Student: The target is an acetyltransferase from Burkholderiaceae: MSTPTLRLIDRQLSSDIKRLQTVLEGAPGYSLAVEGRLPSPCAAIDVLDALPPGKDYADKFVYEIAHDGEAVGCLEMVKGYPETDIAFIGLLLFREESQGRGFGPQVLQIAEAICTDWQCRALRIAVIDTNPRALEFWKREGFIELLRKPAIGYAGQAIVMERGLVTRA

The starting design is a 64-residue minibinder: GEEERRRKREAARELLARFRDYLENGAGDPDEYFSAYLMVKTILAVLRSMVEEDREQVLEEYRQ

In silico complex, binder last:
Amino acid sequence: MSTPTLRLIDRQLSSDIKRLQTVLEGAPGYSLAVEGRLPSPCAAIDVLDALPPGKDYADKFVYEIAHDGEAVGCLEMVKGYPETDIAFIGLLLFREESQGRGFGPQVLQIAEAICTDWQCRALRIAVIDTNPRALEFWKREGFIELLRKPAIGYAGQAIVMERGLVTRA
Amino acid sequence: GEEERRRKREAARELLARFRDYLENGAGDPDEYFSAYLMVKTILAVLRSMVEEDREQVLEEYRQ
Repeated sequence: MSTPTLRLIDRQLSSDIKRLQTVLEGAPGYSLAVEGRLPSPCAAIDVLDALPPGKDYADKFVYEIAHDGEAVGCLEMVKGYPETDIAFIGLLLFREESQGRGFGPQVLQIAEAICTDWQCRALRIAVIDTNPRALEFWKREGFIELLRKPAIGYAGQAIVMERGLVTRA
Repeated sequence: GEEERRRKREAARELLARFRDYLENGAGDPDEYFSAYLMVKTILAVLRSMVEEDREQVLEEYRQ
């Protein structure tokens, strides 16, 4: 089975924004579990526009995940957040029709290579506890819980998890 | 309806106030960094869900 690839989304191209919107609309279960609603018509714009405090768009990367020429998901990473040596994954999402095909672990391998290229020591994520399928995925992929705290505006607690990387000289 | 619009305005005001408090007082707390990004995402979603007049009013209040 061929490995999915990543393509950086150009936030200034309307066609790229529309492709991302279609991916997000193809995964309504995530929005329902986490936000209690279906994806908004502006979901793609929101993914592209959101910046954590202290970061610039130069540190934010939103990728289309492609397999056999089709968009099957998206991956959002922030370089150096919350610490300069951490790569944060803000979203890893697959269209529901593309789930269960082993893409998650394969994309994480690519994300680890990116993390290494950035000279970061670890991947970090946050998962909302109302999405137990996602929590089980991150646990299976070797992520370890660091902390939990209430997530304002989300239905439940945010669970922060991390997986360290082997640094290559 | 009118009740939903009021709830959204109140939610947006609360989120923005907490975000301002983070920027002024909480930036050194690692736990607050994760809350800050989640707050940004939530703020954008709430603002985008509001009617334009309400959004503009809440943002103007926030800037002051």

How does it sit on the target?

Tutor: Its placement is uncertain. All structures and outcomes here are computed, with no lab measurement behind them. Each round makes swaps in the best binder so far, called the reference.

Student: Any predicted binding penalty from Asp31→Glu, in the binder's second helix?

Tutor: None, and no bonus either. Neither version docks convincingly, so there are no contacts to interpret. Asp31 stays.

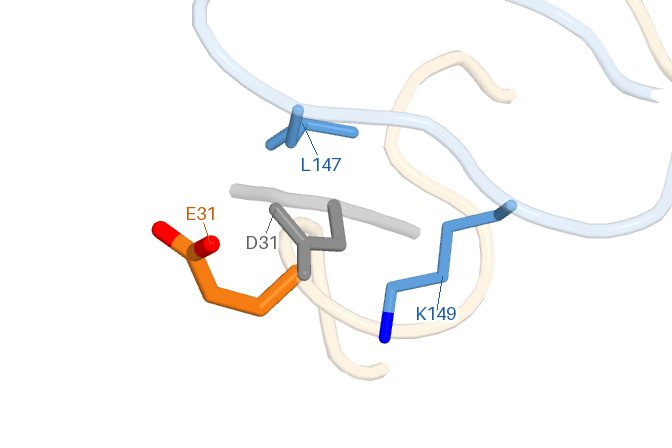
Asp31→Glu near target Leu147 and Lys149, with the old side chain gray, the new one orange and target residues blue. Here and below, any dashes link polar atoms that lie close in one sampled model; the description keeps to bonds found in a majority of the models.

Student: If that helix carried Tyr33→Ala, would predicted binding get stronger?

Tutor: Yes, and this becomes the reference. The binder now has a credible pose, with Ala33 against target Tyr81 and Pro82 and its backbone hydrogen-bonded to Tyr81. Tyrosine is probably too bulky there.

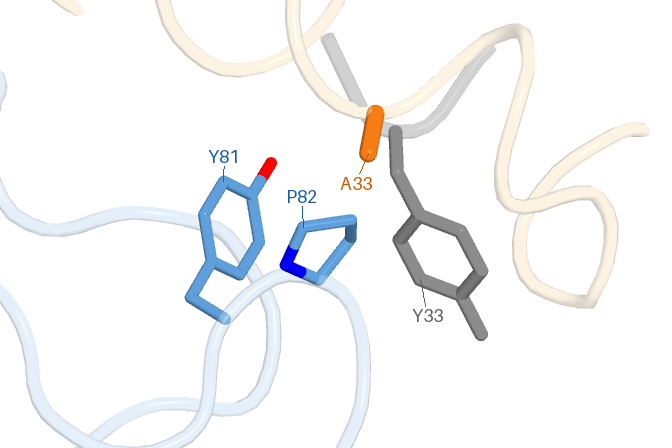
Tyr33→Ala with target Tyr81 and Pro82.

Student: Binder Phe19, in the first helix, rests on target Pro53. How does Phe19→Ala compare in predicted affinity?

Tutor: It falls far short of the reference, and the pose becomes uncertain. The ring's contact with proline probably anchors this helix.

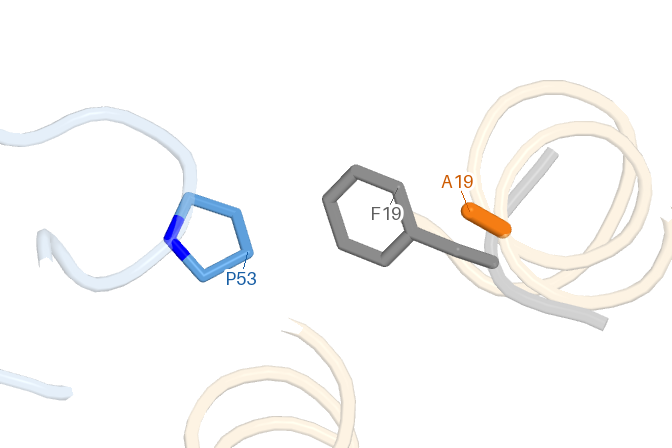
Phe19→Ala with target Pro53.

Student: Neighboring Arg18 lies against target Ile152. Does Arg18→Ala leave modelled binding intact?

Tutor: Yes, essentially untouched. Alanine only grazes Ile152, but binder Leu15 now meets it, perhaps compensating. The swap is not kept.

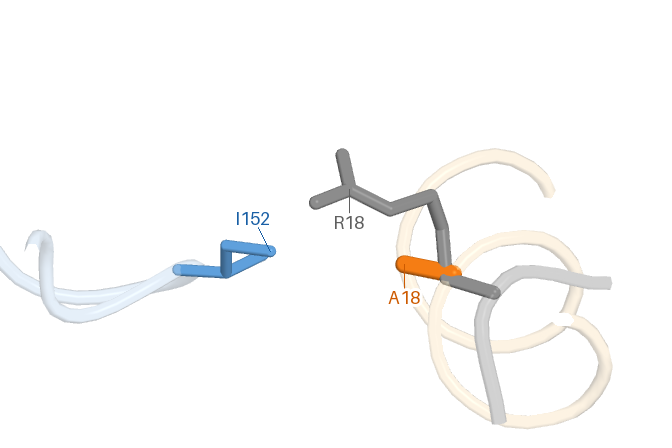
Arg18→Ala with target Ile152.

Student: In the second helix, binder Pro30 touches target Glu83, and binder Asp31 touches target Leu147. Classify predicted binding with Pro30→Trp + Asp31→Phe as increased, decreased or unchanged.

Tutor: Greatly decreased, with no reliable placement. Two large rings may crowd this end of the helix, though neither swap can be blamed alone.

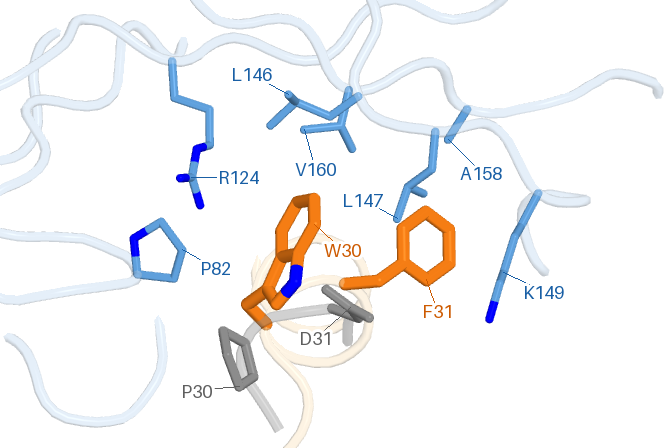
Pro30→Trp + Asp31→Phe with target residues including Pro82, Arg124, Leu147 and Lys149.

Student: Farther along that helix, Leu44 sits against target Asp49 and Ala50. Any computed penalty from Leu44→Phe?

Tutor: Yes, a penalty. Phenylalanine touches the same residues, so the contacts do not explain it.

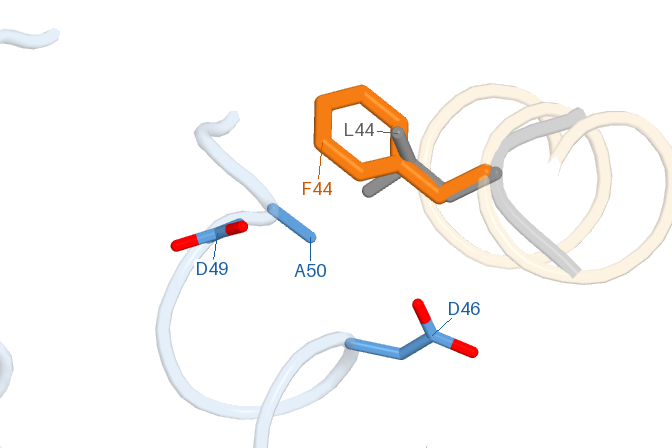
Leu44→Phe with target Asp46, Asp49 and Ala50.

Student: Binder Glu32 lies along target Lys149 and forms a salt bridge with it. Would Glu32→Ala strengthen predicted binding?

Tutor: No, it would weaken instead. Alanine hardly reaches the lysine, and the lost charge pair is the likely cost.

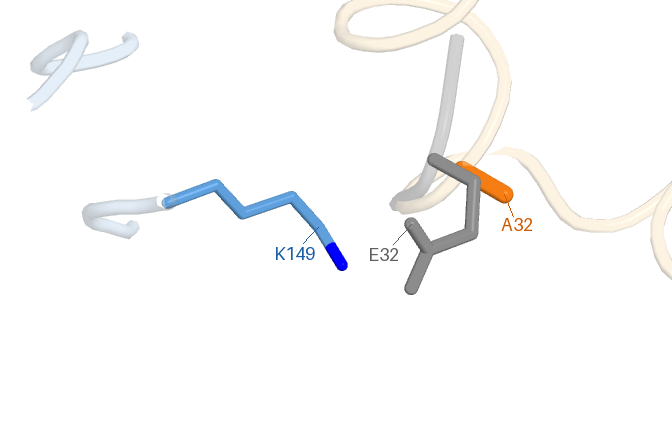
Glu32→Ala with target Lys149.

Student: Binder Phe34 contacts Phe88, Ala126, Ile128, Ala158 and Val160 on the target's strands. How does Phe34→Ile compare in expected affinity?

Tutor: It far outperforms the reference and replaces it. Ile34 keeps target Phe88 and Val160, trading the others for Tyr81 and Pro82. Binder Ser35 meets target Lys149, and binder Ser35 and Thr42 gain hydrogen bonds to the target backbone at Pro150 and Ile152, respectively. Some packing elsewhere goes, but the smaller, branched side chain seems to seat the helix better.

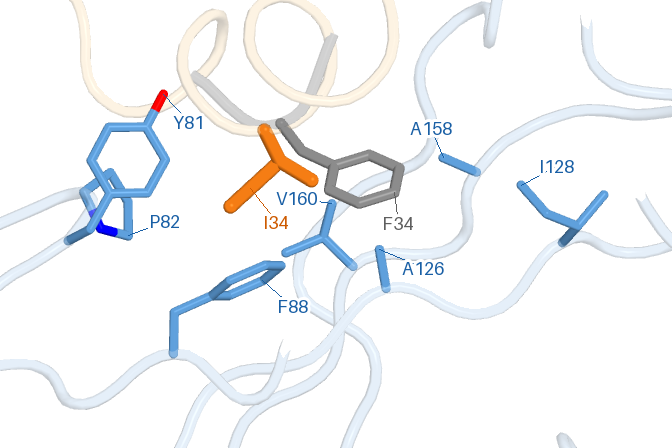
Phe34→Ile with target Tyr81, Pro82, Phe88, Ala126, Ile128, Ala158 and Val160.

Student: With Ile34 in that patch and binder Pro30 still on target Glu83, does Pro30→His + Ile34→Trp leave binding intact?

Tutor: No, it severely impairs predicted binding. His30 keeps the Glu83 contact, but Trp34 loses target Tyr81 and Pro82, and both new hydrogen bonds disappear. Tryptophan may be too large, although its effect is not isolated.

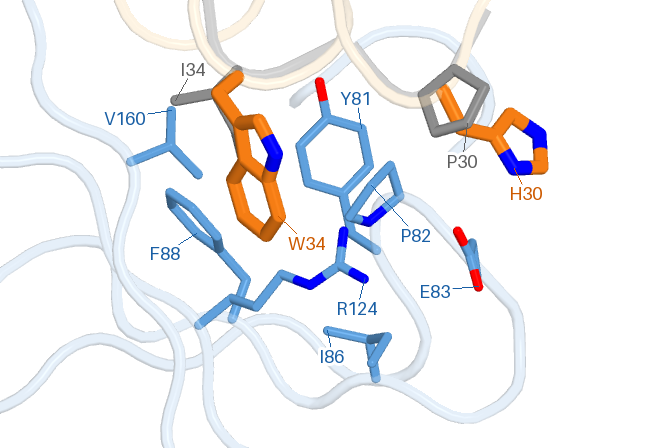
Pro30→His + Ile34→Trp with target residues including Tyr81, Pro82, Glu83, Phe88 and Val160.

Student: Binder Asp31 now only brushes target Leu147 and Lys149, while binder Leu38 leans on target Tyr154. Classify the predicted effect of Asp31→Val + Leu38→Ile on binding.

Tutor: Sharply decreased. Val31 makes fuller contact and Ile38 retains Tyr154, but binder Ser35 loses target Lys149 and Pro150, and binder Ile34 loses target Tyr81. Two side chains that branch near the backbone may together shift the helix.

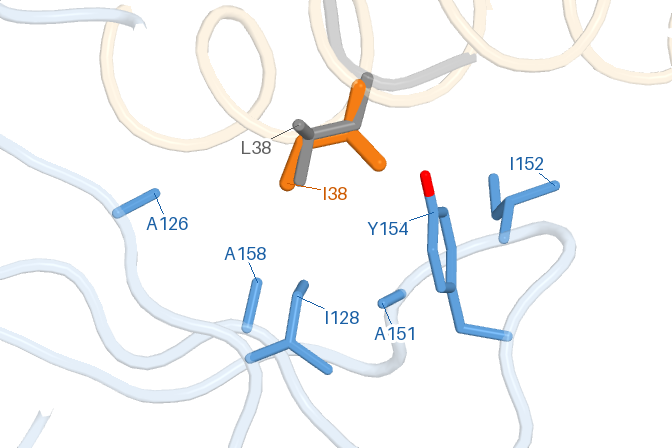
Leu38→Ile with target residues including Ile128, Ala151, Ile152 and Tyr154.

Student: Binder Tyr37 nestles among target Ala50, Leu51, Pro52, Tyr81 and Phe88, hydrogen-bonding to Lys60, Glu76 and the Ala50 backbone. Any predicted penalty from Tyr37→Arg?

Tutor: Yes, a large one, and no dependable pose remains. Arginine presumably cannot replace a ring that fills the pocket while positioning a hydroxyl.

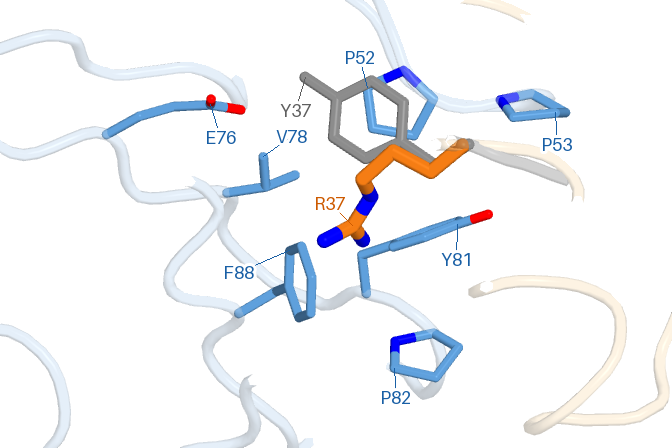
Tyr37→Arg laid onto the earlier design's pose, with target residues including Pro52, Glu76, Tyr81 and Phe88.

Student: Binder Ala45 just skims target Asp46. If the binder carried Ala45→Lys, would modelled binding get stronger?

Tutor: No, it would stay about the same, so Ala45 remains. Lysine forms a salt bridge with target Glu35, perhaps gaining only what it pays in lost hydration and flexibility.

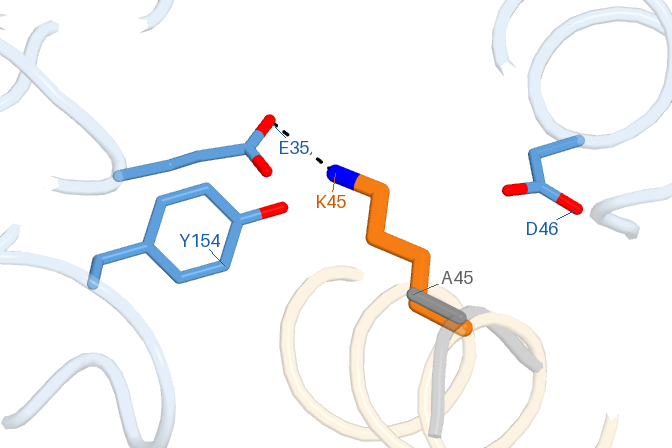
Ala45→Lys with target Glu35, Asp46 and Tyr154.

Student: Binder Met39 grazes target Ile152. Binder Thr42 touches target Ile152 and Gly153 and hydrogen-bonds to the Ile152 backbone. How does Met39→Trp + Thr42→Ile compare in predicted affinity?

Tutor: It falls far below the reference. Trp39 rests on target Ile152 and Ile42 on target Tyr154, but binder positions 35 and 42 lose their hydrogen bonds. The added hydrophobic contact apparently cannot make up for them.

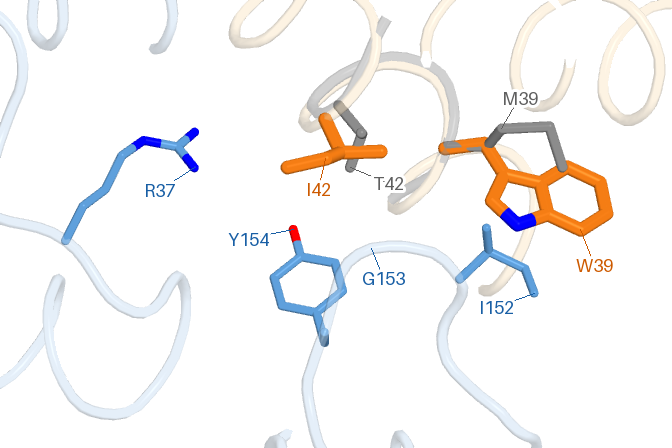
Met39→Trp + Thr42→Ile with target Arg37, Ile152, Gly153 and Tyr154.

Student: Binder Leu38 and Thr42 both contact that target loop. Does Leu38→Thr + Thr42→Asn leave computed binding intact?

Tutor: No, it impairs it badly. Thr38 touches target Ala151 and Tyr154, and Asn42 hydrogen-bonds to the target backbone at Ile152 and Gly153. These contacts do not explain the drop, though both new residues favor helices less than leucine does.

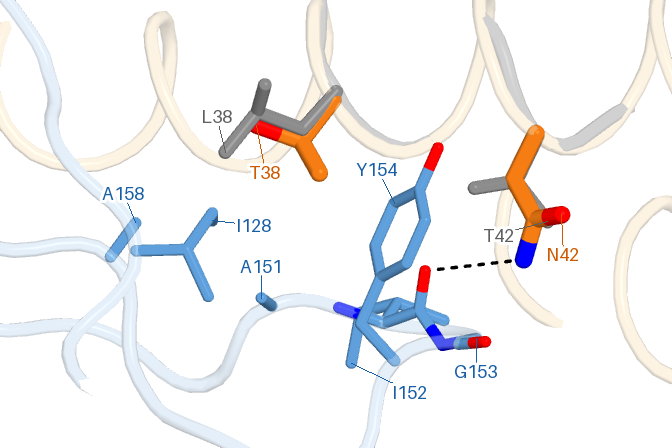
Leu38→Thr + Thr42→Asn with target residues including Ala151, Ile152, Gly153 and Tyr154.

Student: Binder Ala33 sits against target Tyr81 and Pro82. Is predicted binding increased, decreased or unchanged by Ala33→Glu?

Tutor: Greatly decreased. Local contacts persist, but binder Ser35 and Tyr37 lose their hydrogen bonds to the target backbone. As with tyrosine here, a larger side chain probably displaces the helix.

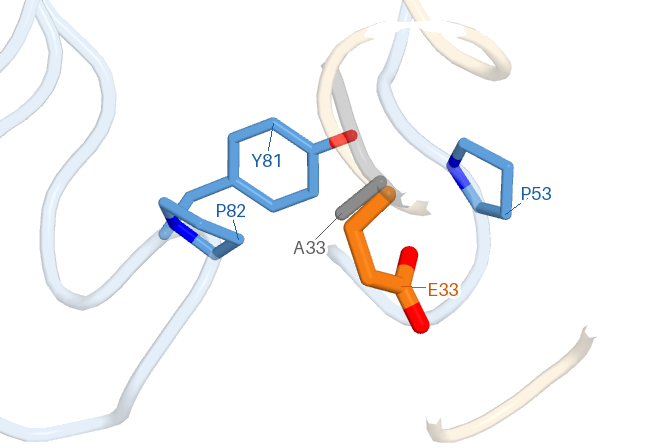
Ala33→Glu with target Pro53, Tyr81 and Pro82.

Student: Binder Glu32 pairs with target Lys149, and binder Ile34 fills its hydrophobic patch. Any expected binding penalty from Glu32→Asp + Ile34→Pro?

Tutor: Yes, a heavy one. Asp32 keeps the salt bridge, but Pro34 loses target Tyr81 and Pro82, and binder Thr42 loses its hydrogen bond. Proline may distort the helix, though the shorter acid could contribute.

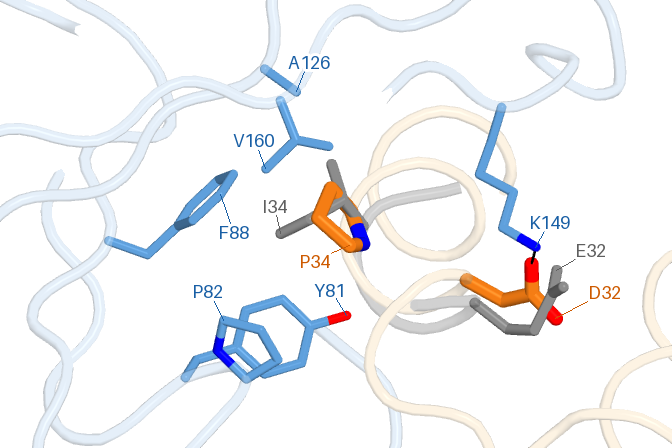
Glu32→Asp + Ile34→Pro with target residues including Tyr81, Pro82, Phe88, Lys149 and Val160.

Student: Binder Lys41 forms a salt bridge with target Glu76 and a hydrogen bond to the target's Gly90 backbone. Would Lys41→Glu strengthen predicted binding?

Tutor: No, it would weaken greatly, leaving the pose unresolved. An acid facing Glu76 probably turns attraction into repulsion.

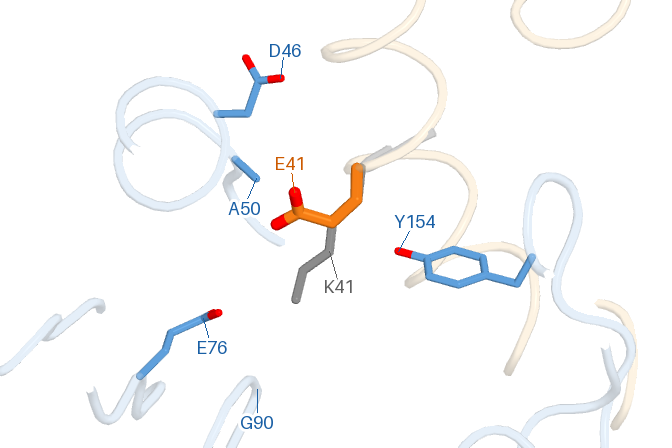
Lys41→Glu laid onto the earlier design's pose, with target residues including Glu76 and Gly90.

Student: Binder Thr42 holds target Ile152 and Gly153, while binder Leu44 touches target Asp46, Asp49 and Ala50. How does Thr42→Gln + Leu44→Val compare in predicted affinity?

Tutor: It outperforms the reference, and both swaps are kept. Gln42 gives up the backbone bond for hydrogen bonds to target Glu35, Arg37 and Tyr154, and Val44 retains target Asp46 and Ala50. Glutamine's reach may help, but neither swap is tested alone. Binder Ser35 loses its hydrogen bond here too, so that bond seems dispensable.

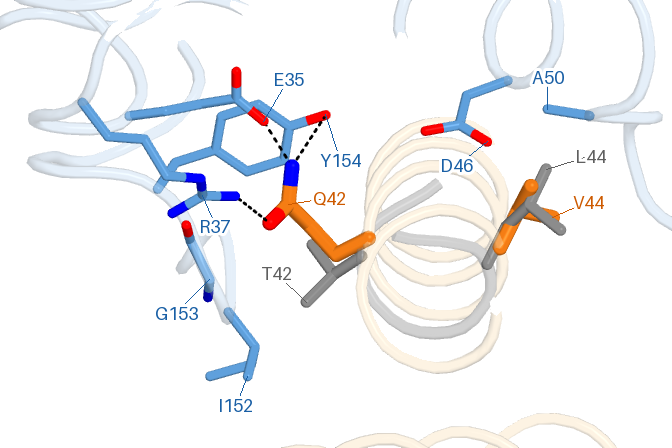
Thr42→Gln + Leu44→Val with target residues including Glu35, Arg37, Asp46, Ala50 and Tyr154.

Student: Which design ranks best overall?

Tutor: The one carrying Tyr33→Ala + Phe34→Ile + Thr42→Gln + Leu44→Val. It ranks far above the start, with a confidently predicted interface: GEEERRRKREAARELLARFRDYLENGAGDPDEAISAYLMVKQIVAVLRSMVEEDREQVLEEYRQ

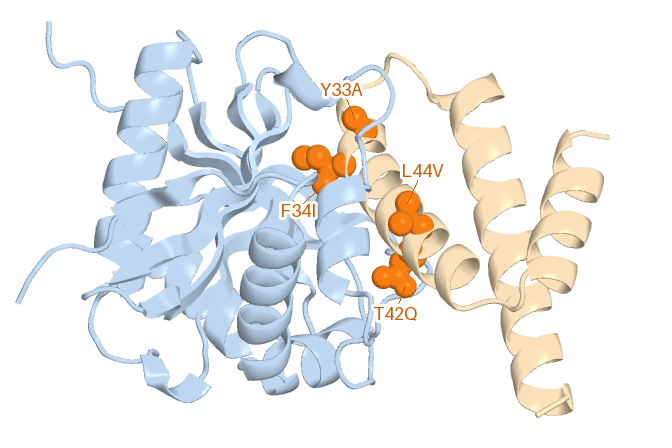
The final complex, with the target pale blue, the binder pale orange and side chains that differ from the start as orange spheres.

Student: What does this target want from a binder?

Tutor: The predictions favor an interface carried by the binder's second helix, with Tyr37 in the pocket by target Tyr81 and Phe88, Lys41 facing target Glu76, and Glu32 facing target Lys149. From the first helix, they favor aromatic Phe19 on target Pro53. Binder Arg48 also pairs with target Asp46 and Asp49, though no swap tests it.

Around those anchors, they favor a small residue at binder position 33 and a medium, branched hydrophobic one at 34. A long polar side chain at 42 does well together with a compact hydrophobic one at 44. They disfavor bulk at 33, phenylalanine at 34 or 44, removing the rings at 19 or 37, losing the charge at 32 and reversing it at 41. Tryptophan or proline at 34 and replacements for Leu38 also look risky, though that evidence comes only from paired swaps.